The binder covers a mostly helical face of an acyl carrier protein from a Bacteroidales bacterium. A helix with exposed hydrophobic side chains runs through this surface, with an acidic loop on one side and a short, partly polar stretch on the other.

Target sequence: MPLELTSQLMNIDDFITRIEEEFDDLTPGTLKPESIFREVFEWNSINALILIAMVKTEYDVAINAEDIASSKTVADIYRIIEERVS

The starting binder is a 125-residue nanobody: DVQLVESGGGLVQPGGSLRLSCAASGRDFSDLDMGWFRQAPGKAREFVVAIDWDGNTHDAVSLEGRFTISRDNAKNTVYLQINSLRPEDTAVYYCASIAPDDDDDDDDGVLKLYWGQGTLVTVSS

Backbone model:
């Protein structure tokens, strides 16, 4: 599929790829939008630090640990990012 | 607020070692989780290593244990020991901390990420 406007803006598959790249202990291709985040990783302050930094560098969006704590699935976190991208 | 100031960067030869420091202020340091990230020219900032308030460490597996974090709570300082330096380690190294937002009516005790200004490490022969 050649370049399309929507694929250049944002999509959740790119977000998932970046998560799998950033968290080395994940097996690539296993994370899905409906994956429950806390079942996939041990959620702790270090993992929050890593994720918040990745989102800031990739999307120029600030999220905090409470945004993550209030989210259940990977898609929930992505929705927050989508809402805040400028 | 948390203020972070990195130091110790410089020019080193491949195979050498370097220790970076990060002085923290503004909060009780013994409650802070701390991390090191780096950004090479033209690349995204990437995670290197982190240490929690309790002293447990987590490092990026791809860096093969060449990066060691430690903390000295008496000096409000974290350190990054970098061994067996390679040219691809050339980057600006950033200290980061995650801590509760200042509770001046932010409503929820939300954790925030704080960054230092960075210190440049150049590995070249």
């Amino acid at each position: 599929m050649p370049l399309e406007l929507t694929s250049q803006l944002m999509n959740i598959d790119d977000f998932i790829t970046r998560i799998e790249e950033e968290f080395d202990d994940l097996t690539p291709g296993t994370l899905k939008p409906e994956s429950i985040f806390r079942e996939v990783f041990e959620w702790n302050s270090i993992n929050a630090l890593i994720l918040i930094a990745m989102v800031k560098t990739e999307y120029d969006v600030a999220i905090n640990a409470e945004d993550i704590a209030s989210s259940k699935t990977v898609a929930d976190i992505y929705r927050i990012i989508e809402e805040r991208v400028s | 607020d948390v203020q972070l100031v990195e130091s110790g960067g410089g020019l080193v030869q491949p195979g050498g070692s370097l220790r970076l420091s990060c002085a923290a202020s503004g909060r009780d340091f013994s409650d802070l989780d701390m991390g090191w990230f780096r950004q090479a020219p033209g690349k995204a900032r990437e995670f290197v290593v982190a240490i929690d308030w309790d002293g447990n460490t987590h490092d990026a597996v791809s860096l093969e244990g060449r990066f060691t974090i430690s903390r000295d709570n008496a000096k409000n300082t974290v350190y990054l020991q970098i061994n067996s330096l390679r040219p691809e380690d050339t980057a600006v190294y950033y200290c980061a901390s995650i801590a509760p937002d200042d509770d001046d009516d932010d409503d929820d005790g939300v954790l925030k990420l704080y960054w230092g200004q960075g210190t440049l490490v150049t590995v070249s022969s």

The structures here are models and the outcomes are computed, so read every effect on binding as a prediction. Numbering is sequential along each chain and follows no antibody scheme. Edits always refer to the binder, and "the parent" is the best design so far, on which each trial is built.

At the start, the binder's CDR2 gathers around target Ile46, while Asp33 in CDR1 hydrogen-bonds to target Ser45. From CDR3, Ile98 lies against target Leu49, and Leu113 against target Ile52 and Ala53. Framework residues extend the interface along the helix and out to target Asp24.

The first trial is Ile51Val, and it scores above the parent. This CDR2 residue only grazes target Ile46, both before and after the edit. Valine keeps the branched, hydrophobic character with one carbon fewer, but the contacts do not explain the gain. Val51 is carried forward.

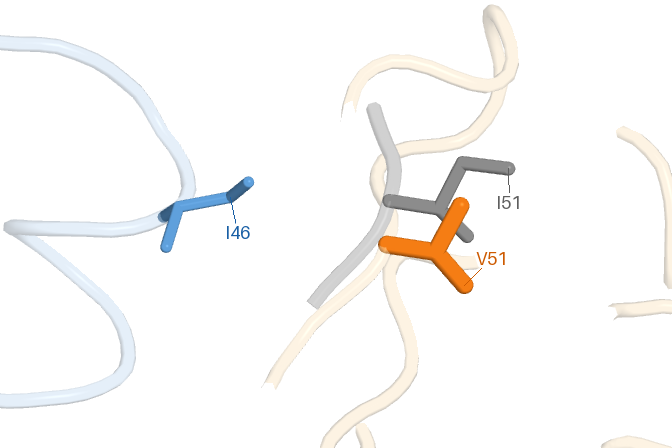
Ile51Val beside target Ile46, with the old side chain in gray, the new one in orange and the target in blue. Dashes in these pictures mark polar contacts in a single prediction; a bond that most other predictions lack is treated as absent in the text.

Ile98Val + Leu113Val scores below the parent. Both edits shorten CDR3 side chains that rest on the target helix, Ile98 on target Leu49 and Leu113 on target Ile52 and Ala53. The variant has no reliable modeled pose, so its new contacts are unknown. Reduced hydrophobic coverage is a reasonable guess, though this trial cannot divide the loss between the edits.

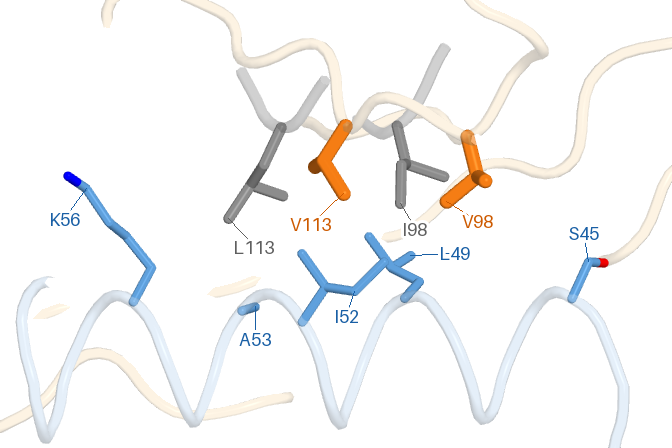
Leu113Val and Ile98Val with target Ser45, Leu49, Ile52, Ala53 and Lys56.

With Gly109Val + Leu113Ile, the design falls far below the parent. Binder Gly109 only brushes target Ala65 and Glu66, whereas Leu113 sits firmly on the helix, and the variant cannot be placed with confidence. Isoleucine matches leucine in size but branches closer to the backbone, which may spoil the fit. Valine in place of a flexible glycine could also constrain CDR3.

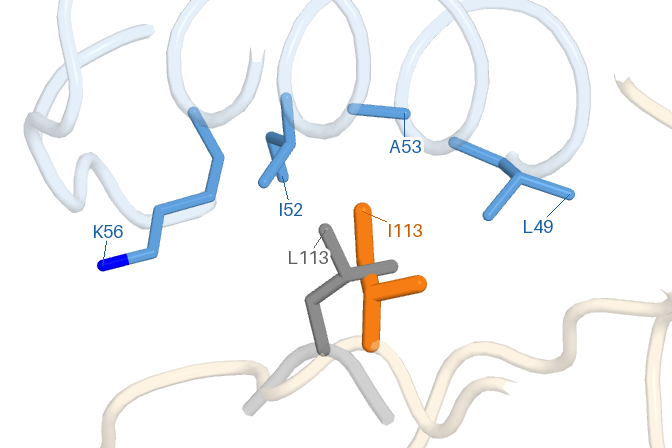
Leu113Ile facing target Leu49, Ile52, Ala53 and Lys56.

Asp52His + Leu113Met also scores far below the parent. In the parent, binder Asp52 lies against target Ile46, so this pair alters contacts in both CDR2 and CDR3. Histidine brings a bulkier ring, and methionine trades leucine's compact fork for a longer, more flexible chain. Either could be costly, and the pose is too uncertain to say which.

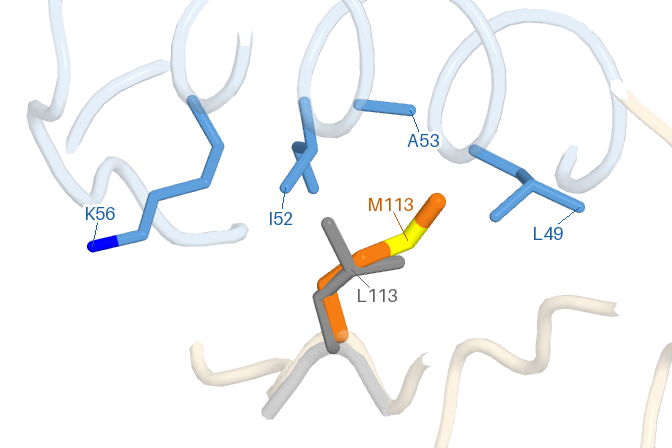
Leu113Met near target Leu49, Ile52, Ala53 and Lys56, with the variant superimposed on the parent's pose.

Gly109Leu on its own scores about level with the parent. The glycine's faint contact with target Ala65 and Glu66 gives way to a leucine with no consistent target contact. This CDR3 position evidently has room for a larger side chain, but the added hydrophobic surface finds no partner. The parent stays as it is.

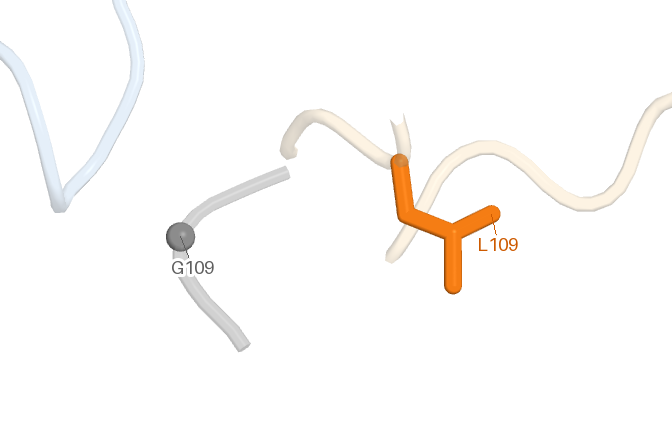
Gly109Leu, with the old binder superimposed on the new pose and no target residue near enough to draw.

The next trial, Asn56Gln + Leu113Ile, lands far below the parent. Binder Asn56 in CDR2 makes only marginal contact with target Ile46, and glutamine keeps its amide while adding a carbon. Again there is no trustworthy pose. Ile113 has now appeared in two large losses with different partners, which makes disturbed packing on target Ile52 and Ala53 the likelier cause, although Ile113 is not tested alone.

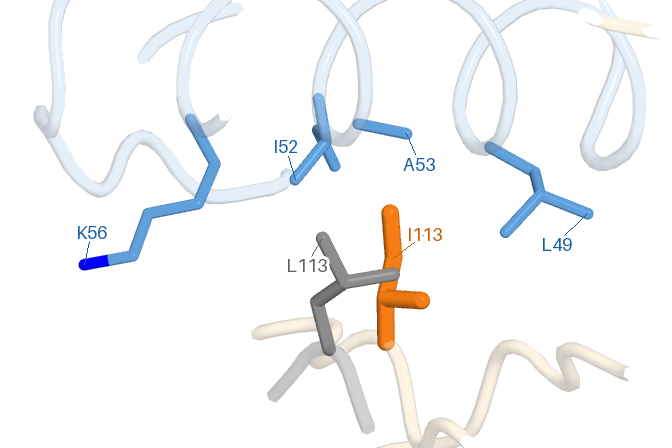
Leu113Ile alongside target Leu49, Ile52, Ala53 and Lys56.

Leu113Val as a single edit scores below the parent. The variant lacks a dependable pose, but here the loss belongs to one position. Valine is shorter than leucine and branches earlier, so it probably cannot cover target Ile52 and Ala53 in the same way. This edit could be enough to account for the earlier result with Ile98Val, leaving the effect of that substitution unresolved.

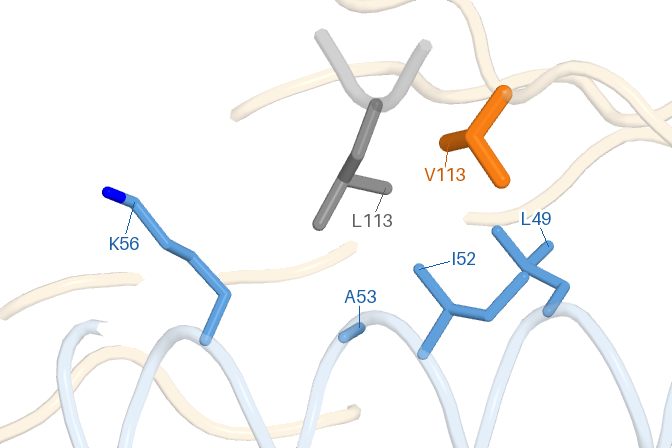
Leu113Val opposite target Leu49, Ile52, Ala53 and Lys56.

Asp33Glu + Asp52Arg comes in below the parent. Binder Asp33 supplies the hydrogen bond to target Ser45, and binder Asp52 rests on target Ile46. Both replacements are longer and still charged, with arginine reversing the sign. They may be hard to accommodate so close to a hydrophobic side chain, but the model settles on no convincing arrangement that would show this.

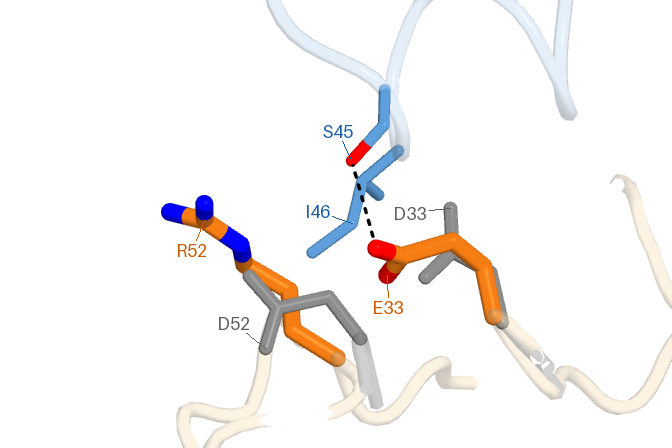
Asp33Glu and Asp52Arg near target Ser45 and Ile46.

Asp31Glu + Asp33Val scores far above the parent. Of these CDR1 positions, 31 makes no lasting contact with the target as either residue. At 33, the hydrogen bond to target Ser45 is replaced by valine packing against both Ser45 and Ile46. Elsewhere, binder Trp53 now meets target Ser45, and binder Ile98 reaches target Ala48.

Burying a carboxylate means stripping away its water, a cost that a hydrogen bond may not repay. A small hydrophobic side chain avoids that cost and may let its neighbors settle closer. This points to Val33 as the main contributor, though the edits are not separated. Both are carried forward.

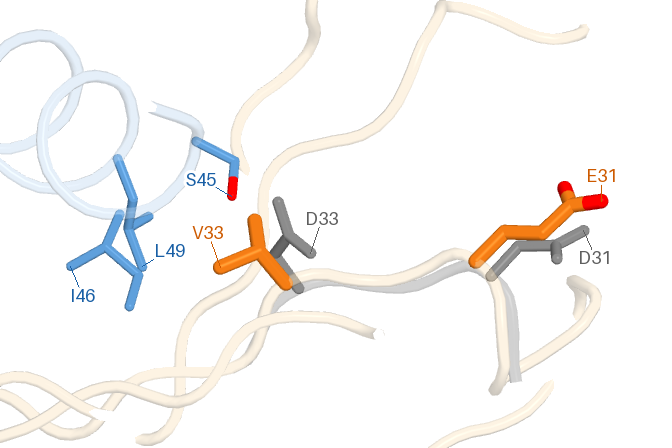
Asp33Val and Asp31Glu with target Ser45, Ile46 and Leu49.

His58Lys + Gly109Leu scores above this new parent. Binder His58, in CDR2, lies against target Ile46. Lysine keeps that contact, extends it to target Ile50, hydrogen-bonds to target Asn47 and forms a salt bridge with target Asp25. It suits this boundary because its hydrocarbon stem can cover the isoleucines while its charged tip reaches the acidic loop.

Leu109, like the glycine before it, merely skims target Ala65 and Glu66. Since it made little difference on the earlier parent, Lys58 is the more plausible source of the gain. Both edits join the parent.

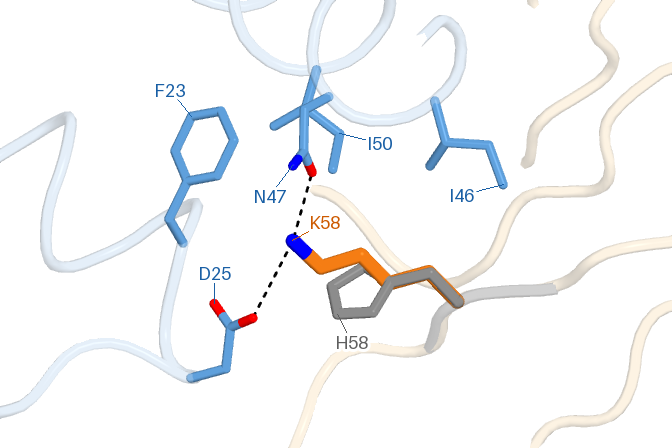
His58Lys among target Phe23, Asp25, Ile46, Asn47 and Ile50.

Thr57Ile + Asp108Gly scores roughly even with the parent. Binder position 57 in CDR2 stays at the fringe of target Ile46 with either side chain. In CDR3, Asp108 by now only brushes target Glu66, and glycine loses that contact. Removing an acid near another acid might be expected to help, but these two may be too loosely associated for it to matter. Neither edit is kept.

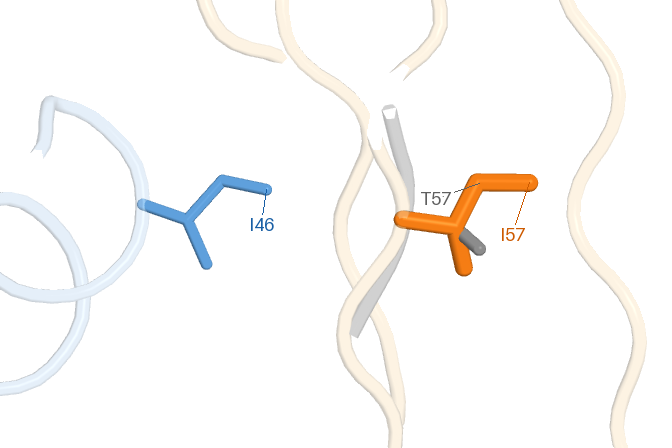
Thr57Ile next to target Ile46.

Leu109Phe + Leu113His scores below the parent. Phe109 remains at the edge of target Ala65 and Glu66. In this parent, Leu113 packs against target Lys56 as well as Ile52 and Ala53; histidine retains the latter two but loses Lys56. A flat, more polar ring is probably a poorer match for this aliphatic surface, though a contribution from Phe109 cannot be excluded.

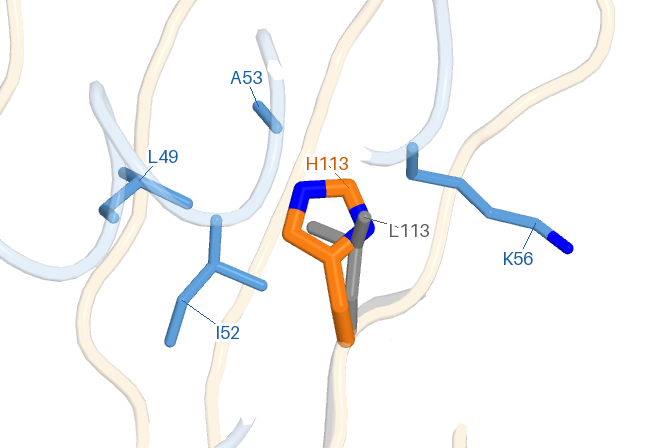
Leu113His against target Leu49, Ile52, Ala53 and Lys56.

Met34Ala + Leu113Tyr likewise ends up below the parent. Tyrosine keeps leucine's contacts with target Ile52, Ala53 and Lys56 and adds Leu49, so wider contact does not guarantee a better design. The large ring may fit awkwardly. Alternatively, binder Met34, which has only slight contact with target Leu49, occupies a position that usually points into the nanobody core, and alanine could leave a cavity beneath CDR1. The contacts alone do not explain the loss.

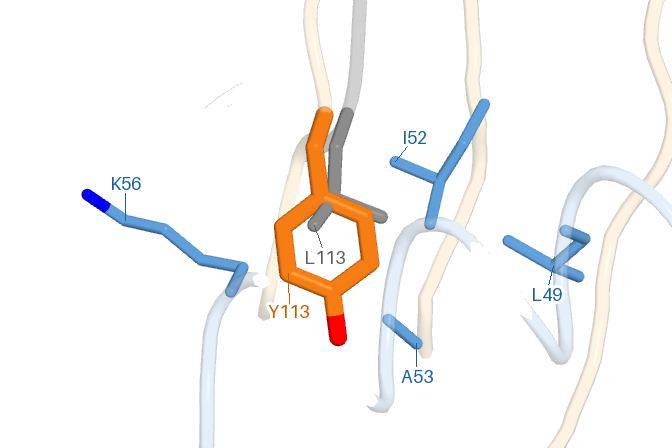
Leu113Tyr with target Leu49, Ile52, Ala53 and Lys56.

For Val51Ile + Thr57Ile, the design scores about the same as the parent. Both binder positions remain peripheral to target Ile46, while binder Ile98 and Leu111 pick up contacts with target Ile52 to no net benefit. This pair undoes the first trial's edit without an evident cost, so the advantage of Val51 may depend on the surrounding sequence. The parent is retained.

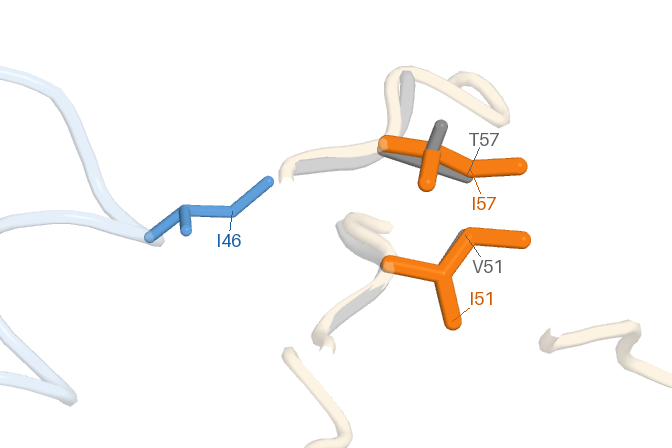
Val51Ile and Thr57Ile near target Ile46.

Trp53Thr scores on a par with the parent. The tryptophan in CDR2 rests against target Ser45, and the much smaller threonine has no steady contact with the target. Because this is a single edit, it suggests that the ring's contact with a small polar residue adds little to predicted binding. Trp53 stays in the parent.

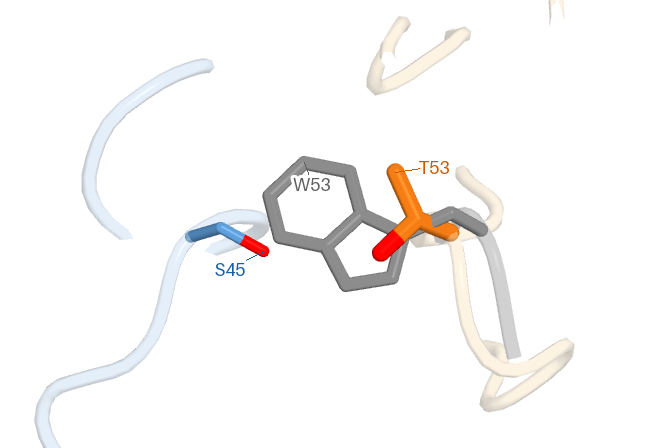
Trp53Thr beside target Ser45.

Val51Ala + Asp108Asn scores neither clearly above nor below the parent. Ala51 still just grazes target Ile46. The neutral Asn108 packs against target Glu66 more closely than the aspartate does, and binder Ile98 gains contact with target Ile52. As with glycine at 108, removing the charge brings no evident benefit in this combination, and the edits are not adopted.

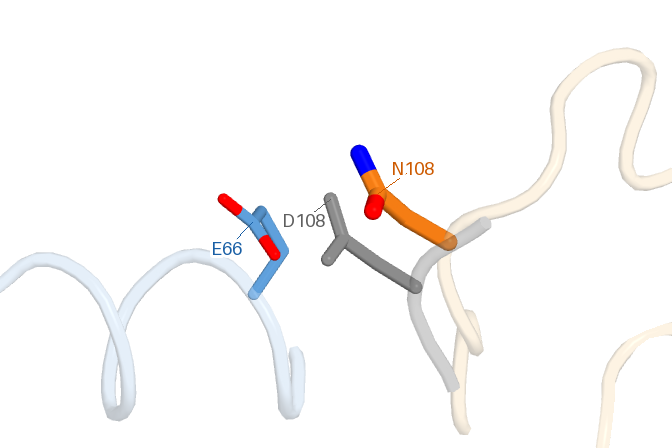
Asp108Asn next to target Glu66.

The best design overall comes from the tenth trial and carries Asp31Glu + Asp33Val + Ile51Val + His58Lys + Gly109Leu. It scores far above the starting nanobody, and its interface is modeled with confidence.

Final sequence: DVQLVESGGGLVQPGGSLRLSCAASGRDFSELVMGWFRQAPGKAREFVVAVDWDGNTKDAVSLEGRFTISRDNAKNTVYLQINSLRPEDTAVYYCASIAPDDDDDDDDLVLKLYWGQGTLVTVSS

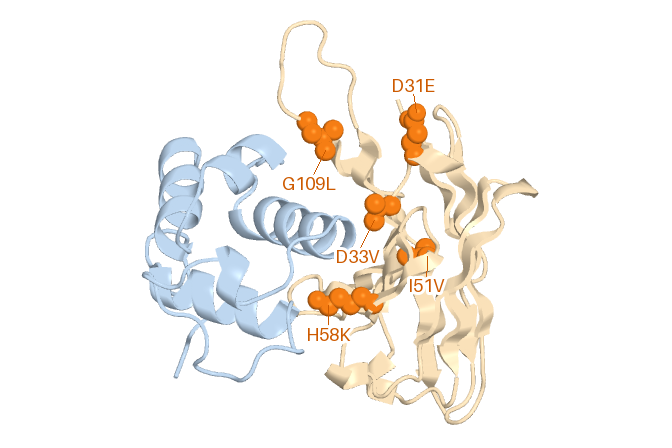
The final complex, with the target in pale blue, the binder in pale orange and side chains that differ from the start as orange spheres.

For this target, the predictions favor well-fitted hydrophobic coverage of the helix from Ser45 to Thr57. That means a small nonpolar residue such as valine at binder position 33, against target Ser45, Ile46 and Leu49, and leucine at 113, against target Ile52, Ala53 and Lys56. Binder Ile98 covers target Ala48 and Leu49. Where the helix meets the acidic loop, the favored design has lysine at 58, which can span target Ile46 and Ile50 and pair with Asp25.

The framework carries much of the remaining interface, although no trial tests it. Binder Phe37, Phe47 and Trp115 lie along the helix, while Arg45, Phe47, Val61 and Ser62 make hydrogen bonds involving the backbone with target Arg18, Glu22 and Asp24.

The predictions argue most consistently against replacing binder Leu113, since every variant that does so scores below its parent. They also suggest avoiding an acid at 33 and being cautious with bulky residues at 52, though that evidence comes from paired edits. Binder positions 53, 57, 108 and 109 appear more tolerant, with little predicted reward for the side chains tried there.